# Designing an antibody Fv against a DUF1033 family protein

The target was a DUF1033 family protein from Carnobacteriaceae: MYQIFFTEGEYEPWWFFEDWQSLIIKKIDYPDLNDAKIAYREFTQELANQYPYQKEKEPYLAAYWCEEEMVYCESCEDDIQLFHGVMLLKDEKVLE

The starting antibody Fv was: VH: EVQLVESGGGLVQPGGSLRLSCAASGFTFSDYWMNWVRQAPGKGLEWVGEIKRKKNGGTTHYAESVKGRFTISRDDSKNSLYLQMNSLKTEDTAVYYCARSRSPGGGGPPGYRGFDPWGQGTTVTVSS VL: DIVMTQTPLSLSVTPGQPASISCKSSQSLLELKAPPYFNWVLQKPGQSPQRLIYEIDDRDSGVPDRFSGSGSGTDFTLKISRVEAEDVGVYYCMQSYGPATFGQGTKLEIK

Co-folded model of the target and the binder:
């Protein structure tokens, strides 16, 4: 089963820390990989139009952010950046 | 265009005091954390301390080797970072660098808490 | 404090040959649940330090693609695929999760 995950959190989604699933705000299932790739491209294009900053990692991992969206970090004693992530995964694992 | 320039280094006797300055330009100084890092002659890099943004309290942290003797401050209206060094010891002899760190958000590329840029350094010699 | 240990402390490399520098942290950086505040810093002769790589494997602007970073947990590596004369200097690994700490430095020289 292929999935597109949308995440929000204090770091880019592709680090896959122990509890990374807690960052998921939306999931869409795709039985067909080609349909998932098309959807991923459409979702990431939409976010790229909405957010001035972005970073992508191969394969199908992306993060988007803007200056106005920050979260207080207790250990930092300051605000830090909020990230919006998009990932296309197979059974919660990076493709290939 | 982003630039850091240290000044105030010199020769001082053990037990003496010295105040270093770091002038910043080309960026919004108040949005960034600032650091002091030193390098003893022929040695590696040693972090001295940090000061965070005043917006969230301006908290300072120090390396154990300087705690209680050194004080970091900033003046956002002058785009300036300071290091007050008291009770100086010969082992404080070093080139002192200021460095900007980018932990608080504000957009832009990631690169959090890394030091970029560094200043050119100012030399402090503690000798009798 | 997190101790950073570099090996080797010195490298002498023929131009065009690869170089590899290892850095080990005293505790896993992945367990800190934050972006990897791990960097490589280069100090060229007579110059101040400059950031080379951030977040383990991201090259700073203007850094040639012959430089690559990798690693996870406690083990990190900087590779230069083909060393050039301009690459001489001292390379430091660095972490900044808490009090920032640096490796001892690795001096790269042309043979």
């Amino acid at each position: 089963m292929y999935q597109i995950f949308f995440t929000e959190g204090e770091y880019e989604p592709w680090w896959f820390f122990e509890d990374w699933q807690s960052l998921i705000i939306k999931k869409i299932d795709y039985p067909d990989l080609n349909d998932a790739k098309i959807a991923y491209r459409e979702f990431t294009q939409e976010l790229a139009n909405q957010y001035p900053y972005q970073k992508e990692k191969e394969p199908y991992l992306a993060a988007y952010w803007c200056e106005e969206e920050m979260v207080y970090c207790e250990s930092c004693e300051d605000d830090i950046q909020l990230f919006h992530g998009v990932m296309l995964l197979k059974d919660e694992k990076v493709l290939e | 265009e982003v630039q850091l320039v240290e000044s105030g280094g010199g020769l001082v006797q053990p037990g003496g005091s010295l105040r270093l300055s770091c002038a910043a330009s080309g960026f919004t100084f108040s949005d960034y954390w600032m650091n002091w890092v030193r390098q003893a002659p022929g040695k590696g890099l040693e972090w001295v301390g940090e000061i965070k943004r005043k917006k969230n309290g301006g908290t300072t942290h120090y390396a154990e080797s300087v705690k209680g003797r050194f004080t970091i401050s900033r003046d956002d209206s002058k785009n300036s970072l300071y290091l007050q060094m008291n009770s100086l010891k010969t082992e404080d002899t070093a080139v002192y660098y200021c460095a900007r760190s980018r932990s608080p958000g504000g957009g832009g590329p990631p690169g959090y808490r890394g030091f970029d840029p560094w200043g050119q350094g100012t030399t402090v010699t503690v000798s009798s | 404090d997190i101790v950073m240990t570099q090996t080797p402390l010195s490298l002498s490399v023929t131009p065009g040959q690869p170089a590899s520098i290892s850095c080990k942290s005293s505790q896993s950086l992945l367990e800190l649940k934050a972006p990897p505040y791990f960097n490589w810093v280069l100090q060229k002769p007579g110059q101040s330090p400059q950031r080379l790589i951030y977040e383990i494997d991201d090259r700073d602007s203007g850094v040639p693609d012959r430089f690559s970073g990798s690693g996870s947990g406690t083990d990190f590596t900087l590779k230069i695929s083909r060393v050039e004369a301009e690459d001489v200097g001292v390379y430091y690994c660095m972490q900044s999760y808490g009090p920032a700490t640096f490796g001892q430095g690795t001096k790269l020289e042309i043979k």

Every structure and outcome here was computed rather than measured, so all statements about binding are predictions. Numbering runs sequentially along each chain. Binder residues are labelled VH or VL, and unlabelled residues belong to the target.

## The site

At the start, the first two VH loops faced the target's acidic run of E77, D78 and D79, while CDR-H3 reached W65, Q81 and F83. The first VL loop lay against an aromatic patch of Y11, W15 and F17, with D19 nearby. The second brought acidic side chains to the target's K55 and K57. Each trial altered the working design, meaning the best one so far.

## Trial 1: VH P109D

VH P109D was inferior to the start by the score and was dropped. This CDR-H3 proline had only grazed W65. The aspartate variant could not be placed reliably, so its contacts offered no explanation, though proline may have helped shape the loop.

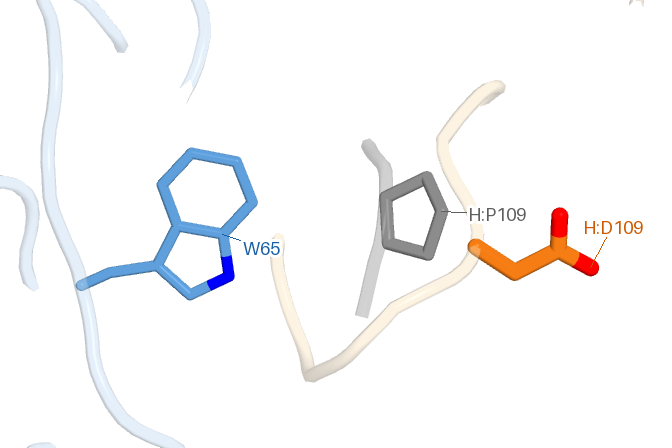
VH P109D is shown beside W65, with the old side chain gray, the new one orange and the target blue. Each close-up shows one of several predicted models, with close polar atoms joined by dashes; a bond that most other predictions lack is treated as absent in the text.

## Trial 2: VH W33R

By the score, VH W33R was superior, and it became the working design. In CDR-H1, tryptophan had packed against D78 and hydrogen-bonded to it, whereas arginine formed a salt bridge. A positive charge plausibly suited this acidic run. Other contacts also rearranged, including a new VH S103 hydrogen bond to D78 and a VH R113 salt bridge to E12.

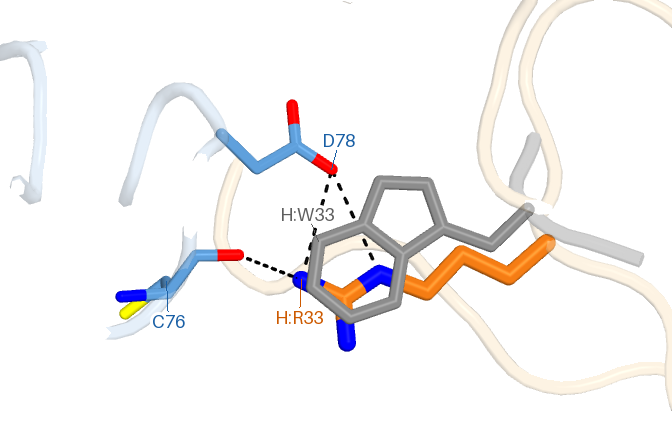
VH W33R is shown with target C76 and D78.

## Trial 3: VH R113H

VH R113H scored about level with the working design and was not kept. Histidine gave up the CDR-H3 salt bridge to E12 and found no steady partner, suggesting that this bridge was dispensable.

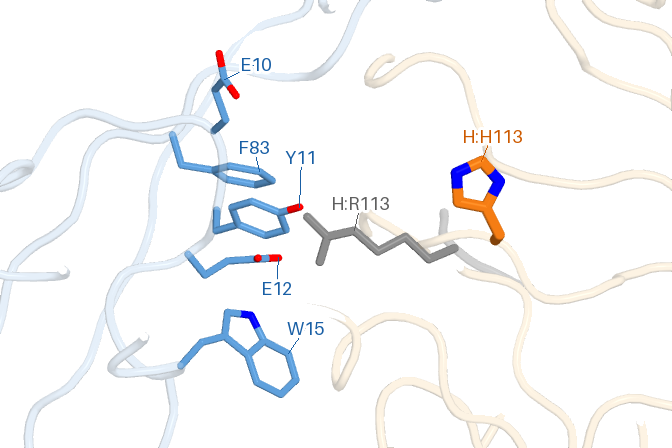
VH R113H appears near target Y11, E12 and W15.

## Trial 4: VH R113I + VL P35V + VL P36M + VL E55R

These four changes proved inferior by the score. VL V35 and VL M36 covered the same aromatic residues as the prolines had. VH I113 lost the bridge to E12, while VL R55 gained one there at the expense of the bridge to K55. VL D58 also lost K57. Poorer pairing with the target's lysines may have mattered, but the cause was not isolated.

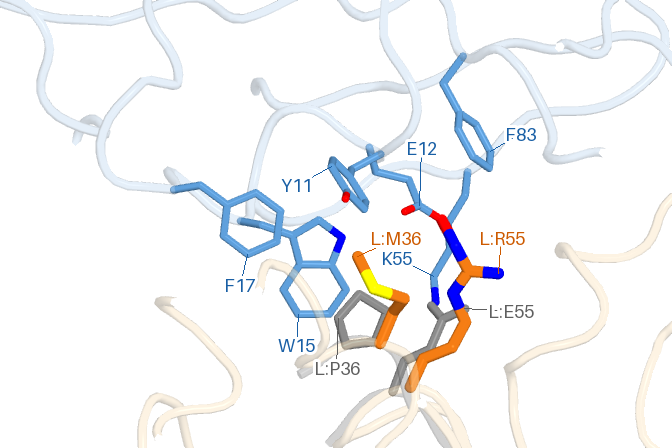
VL P36M + VL E55R are shown with target Y11, E12, W15, F17 and K55.

## Trial 5: VL K33L

The score rated VL K33L far inferior. This CDR-L1 lysine had lain against Y11 and F17, hydrogen-bonded to Y11 through its backbone and formed a salt bridge with D19. Leucine merely brushed the two rings. The position apparently needed both of lysine's features, a long hydrocarbon stem and a charged tip.

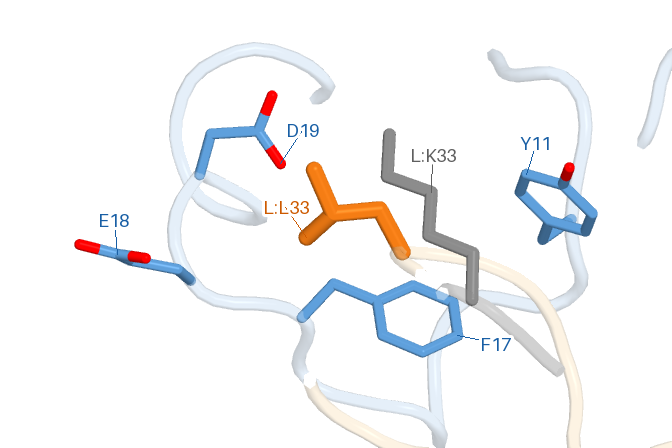
VL K33L appears with target Y11, F17 and D19.

## Trial 6: VH G108M + VH P110G + VL P36F + VL D58Y

This combination came out inferior by the score. Both CDR-H3 positions lost their hold on W65. VL Y58 traded salt bridges with K55 and K57 for packing against K55 and a hydrogen bond to the E56 backbone, while VL F36 kept the same aromatic partners. The losses at W65 or at the lysines could each have contributed.

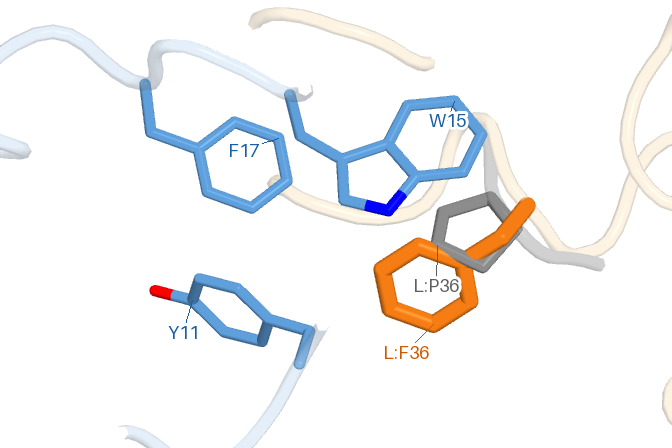
VL P36F is drawn with target Y11, W15 and F17.

## Trial 7: VH R53H + VH T59D + VH G105N + VH Y112F

Together, these changes were inferior by the score. VH H53 lost the salt bridge to D78, as did the unchanged VH R33, and VH D59 made no lasting contact. VH N105 replaced a backbone hydrogen bond with packing along D78, D79 and I80, and VH F112 still met F83. A less positive CDR-H2 probably matched the acidic run less well.

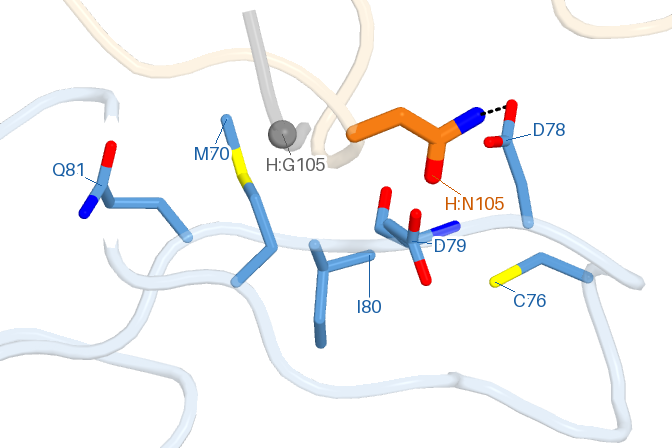
VH G105N is shown near target D78, D79 and I80.

## Trial 8: VH S103I + VH P104Y + VH G105F + VL K33F

The resulting design was far inferior by the score. The bulkier CDR-H3 residues made some packing contacts but lost hydrogen bonds to D78, Q81 and D79, and the binder shifted. VL F33 rested against F17 and E18 without the D19 bridge. That loss echoed VL K33L, although any of the changes could have shared the blame.

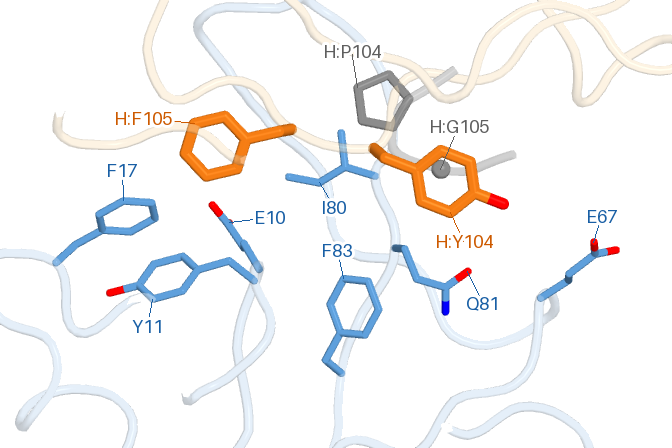
VH P104Y + VH G105F appear with target Y11, I80, Q81 and F83.

## Trial 9: VH N56Y

VH N56Y was superior by the score and joined VH W33R in the working design. The CDR-H2 asparagine had packed only against D78. Tyrosine spread across Y72, D78 and D79 and hydrogen-bonded to D79. Its broad ring and polar tip seemingly outweighed the accompanying loss of the VH R33 salt bridge.

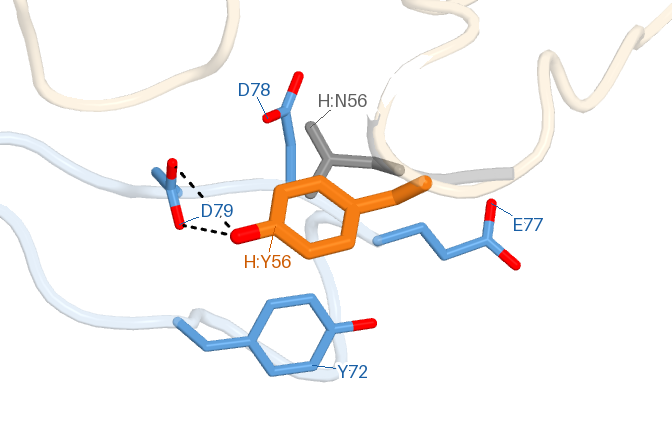
VH N56Y is shown with target Y72, E77, D78 and D79.

## Trial 10: VH K54E + VH G105F + VL P35L + VL Y37L

The score rated this set superior, and all four changes were carried forward. VH F105 packed against I80 and made a backbone hydrogen bond with Q81. VL L35 stayed on W15 and F17, VL L37 gave up Y11, and VH position 54 had no steady contact before or after. Elsewhere, VH R33 regained its D78 bridge.

Hydrophobic packing against I80 was a plausible gain, but it was not tested alone, and VH G105F had also belonged to the far inferior set in trial 8.

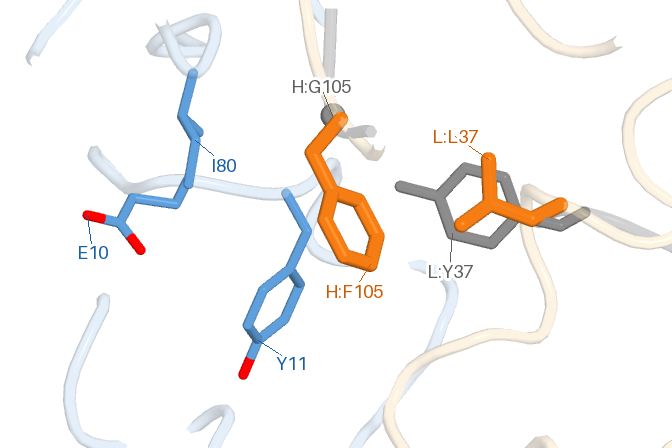
VH G105F + VL Y37L are drawn with target E10, Y11 and I80.

## Trial 11: VH K55R

VH K55R left the score essentially unchanged and was not adopted. The CDR-H2 lysine had scarcely reached D79, and arginine held no steady contact, so little seemed to be at stake.

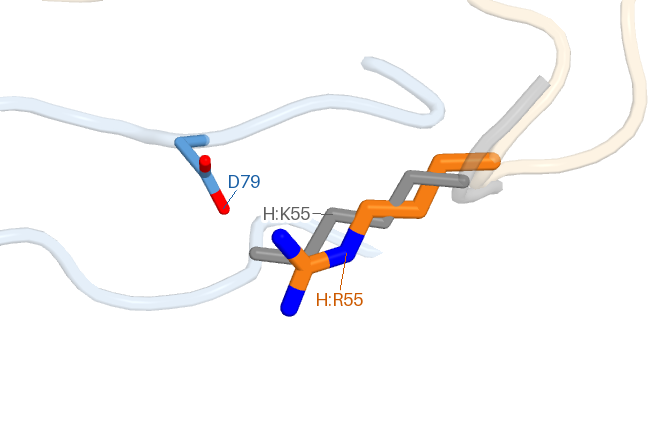
VH K55R appears beside target D79.

## Trial 12: VH S103K + VH G108S + VL L30N + VL D58F

By the score, this variant was inferior. The CDR-H3 changes removed hydrogen bonds to the D79 backbone and W65, and polar VL N30 hardly reached F17, where leucine had packed. VL F58 lay against K55 and K57 but could not pair with their charges. The binder also moved, making these losses hard to separate.

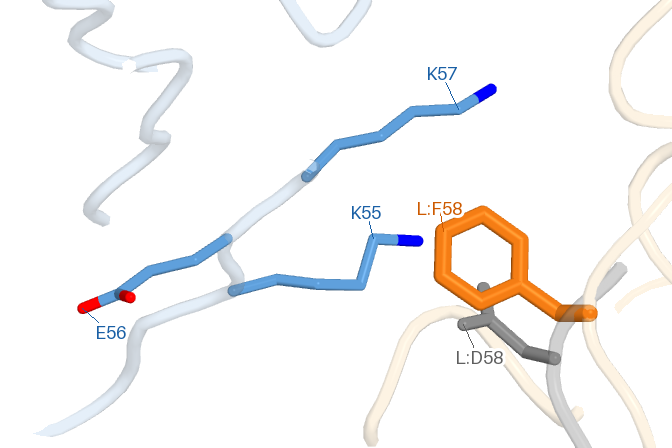
VL D58F is shown with target K55, E56 and K57.

## Trial 13: VL P36V

VL P36V turned out inferior by the score. In CDR-L1, proline had contacted both W15 and F17, but valine kept only W15. Proline's rigid ring may have fitted the loop more closely to the aromatic patch.

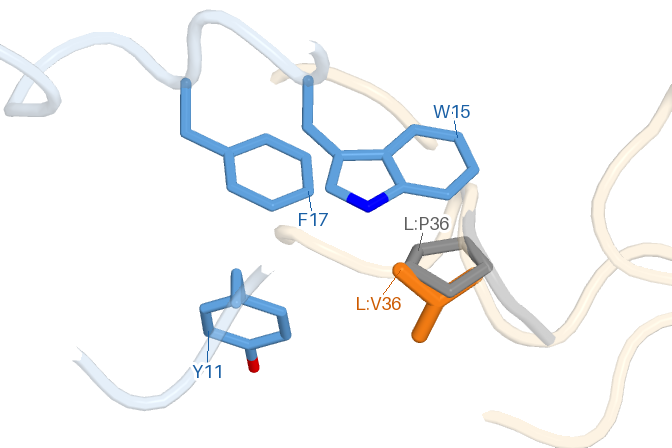
VL P36V appears with target Y11, W15 and F17.

## Trial 14: VH Y56H + VH G108S + VH R113Y + VL L35P

These changes gave a far inferior design by the score. VH H56 retained most of tyrosine's contacts, losing E77. VH S108 lost the W65 hydrogen bond, VH Y113 lost the E12 bridge, and VL P35 met Y11 instead of W15 and F17. The binder shifted and VH F105 left I80, so the cost may have been cumulative.

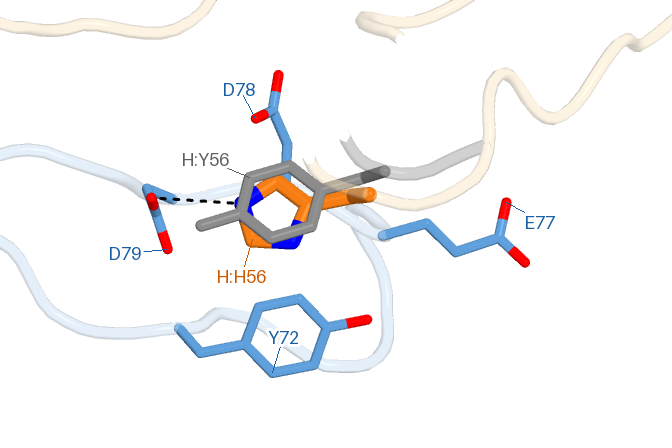
VH Y56H is drawn with target Y72, E77, D78 and D79.

## Trial 15: VH G107S + VH G108W + VL L30W + VL E55Y

The score judged this combination far inferior. VH S107 and VH W108 made only glancing contacts, and CDR-H3 lost backbone hydrogen bonds to W65 and Q81. VL W30 still covered F17. VL Y55 replaced a like-charge approach to E12 with a hydrogen bond but sacrificed the K55 bridge. As with methionine and serine at VH 108, the lost W65 bond suggested a loop shape that relied on glycine.

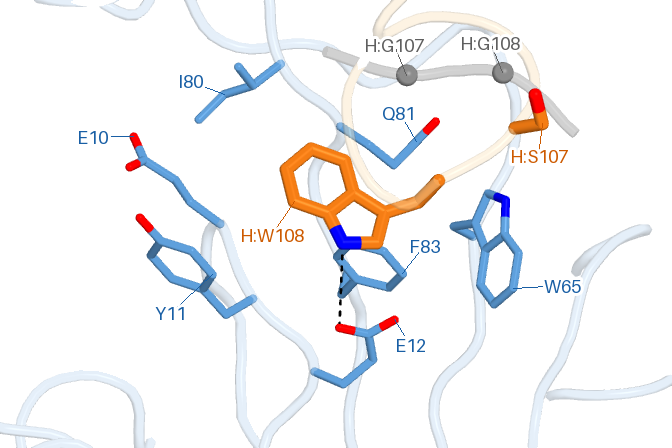
VH G108W + VH G107S appear near target W65, Q81 and F83, with the old binder overlaid on the new pose.

## Trial 16: VH K52N

VH K52N was comparable by the score, and the lysine stayed. Asparagine exchanged the E77 salt bridge and a hydrogen bond to the C76 backbone for one to the E77 backbone. A neutral polar group apparently sufficed at this CDR-H2 position.

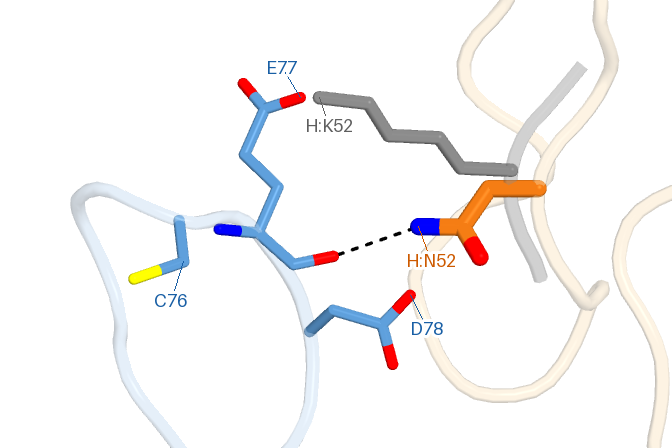
VH K52N is shown with target C76, E77 and D78.

## Trial 17: VH G107I

The score barely moved with VH G107I, which was set aside. Glycine had skimmed M70 and Q81, while isoleucine packed against E67, D79, I80 and Q81. VH F105 lost its backbone bond to Q81, perhaps offsetting the extra CDR-H3 packing.

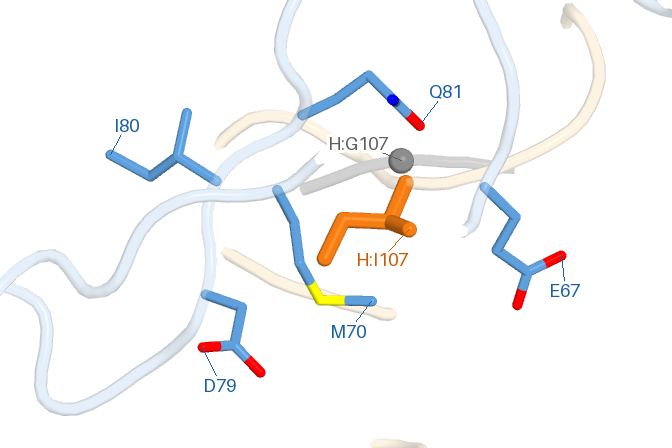
VH G107I appears among target E67, D79, I80 and Q81.

## Trial 18: VH P110W

VH P110W was inferior by the score. Proline had nestled against Y53 and W65, but tryptophan found no stable contact, and VH S103 and VH G108 lost their hydrogen bonds. The large ring probably disturbed the fit of CDR-H3.

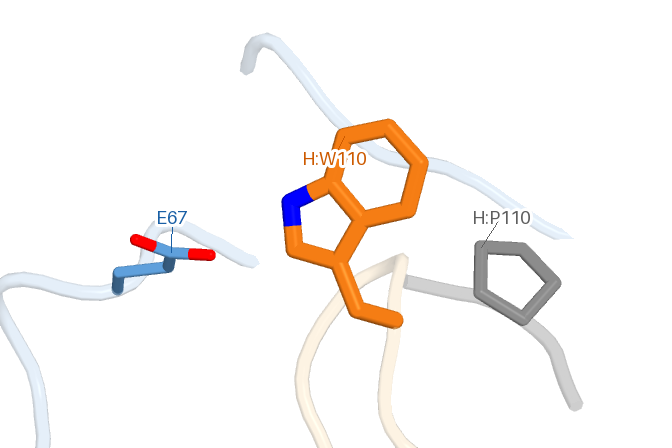
VH P110W is shown near target E67, with the old binder overlaid on the new pose.

## The final design

The best design overall came from trial 10: VH: EVQLVESGGGLVQPGGSLRLSCAASGFTFSDYRMNWVRQAPGKGLEWVGEIKREKYGGTTHYAESVKGRFTISRDDSKNSLYLQMNSLKTEDTAVYYCARSRSPFGGGPPGYRGFDPWGQGTTVTVSS VL: DIVMTQTPLSLSVTPGQPASISCKSSQSLLELKALPLFNWVLQKPGQSPQRLIYEIDDRDSGVPDRFSGSGSGTDFTLKISRVEAEDVGVYYCMQSYGPATFGQGTKLEIK

It carried VH W33R + VH K54E + VH N56Y + VH G105F + VL P35L + VL Y37L. It was far superior to the start by the score, and its interface was predicted with confidence.

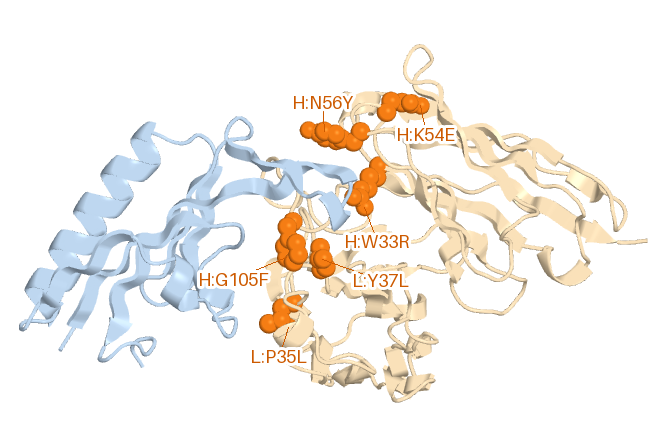
The final complex shows the target in pale blue, the binder in pale orange and the side chains changed from the start as orange spheres.

## What the target wanted

At the acidic run, the predictions favored arginine at VH 33 and tyrosine at VH 56, each supported by a single change, alongside the retained VH R53. At the aromatic patch, they favored VL K33, which also reached D19, and VL P36, with leucines at VL 30 and VL 35. The best design also kept VL E55, VL D57 and VL D58 opposite the target's lysines, and placed VH F105 against I80, though none of these was tested alone.

In CDR-H3, the predictions favored the compact run of VH G108, VH P109 and VH P110 beside Y53 and W65, with the glycine's case resting on combined changes. VH positions 52, 55, 107 and 113 tolerated the single changes tried. The changes to avoid were a hydrophobic replacement for VL K33, removal of the prolines at VL 36, VH 109 or VH 110 and, less certainly, a side chain at VH 108 or loss of the VL acids facing K55 and K57.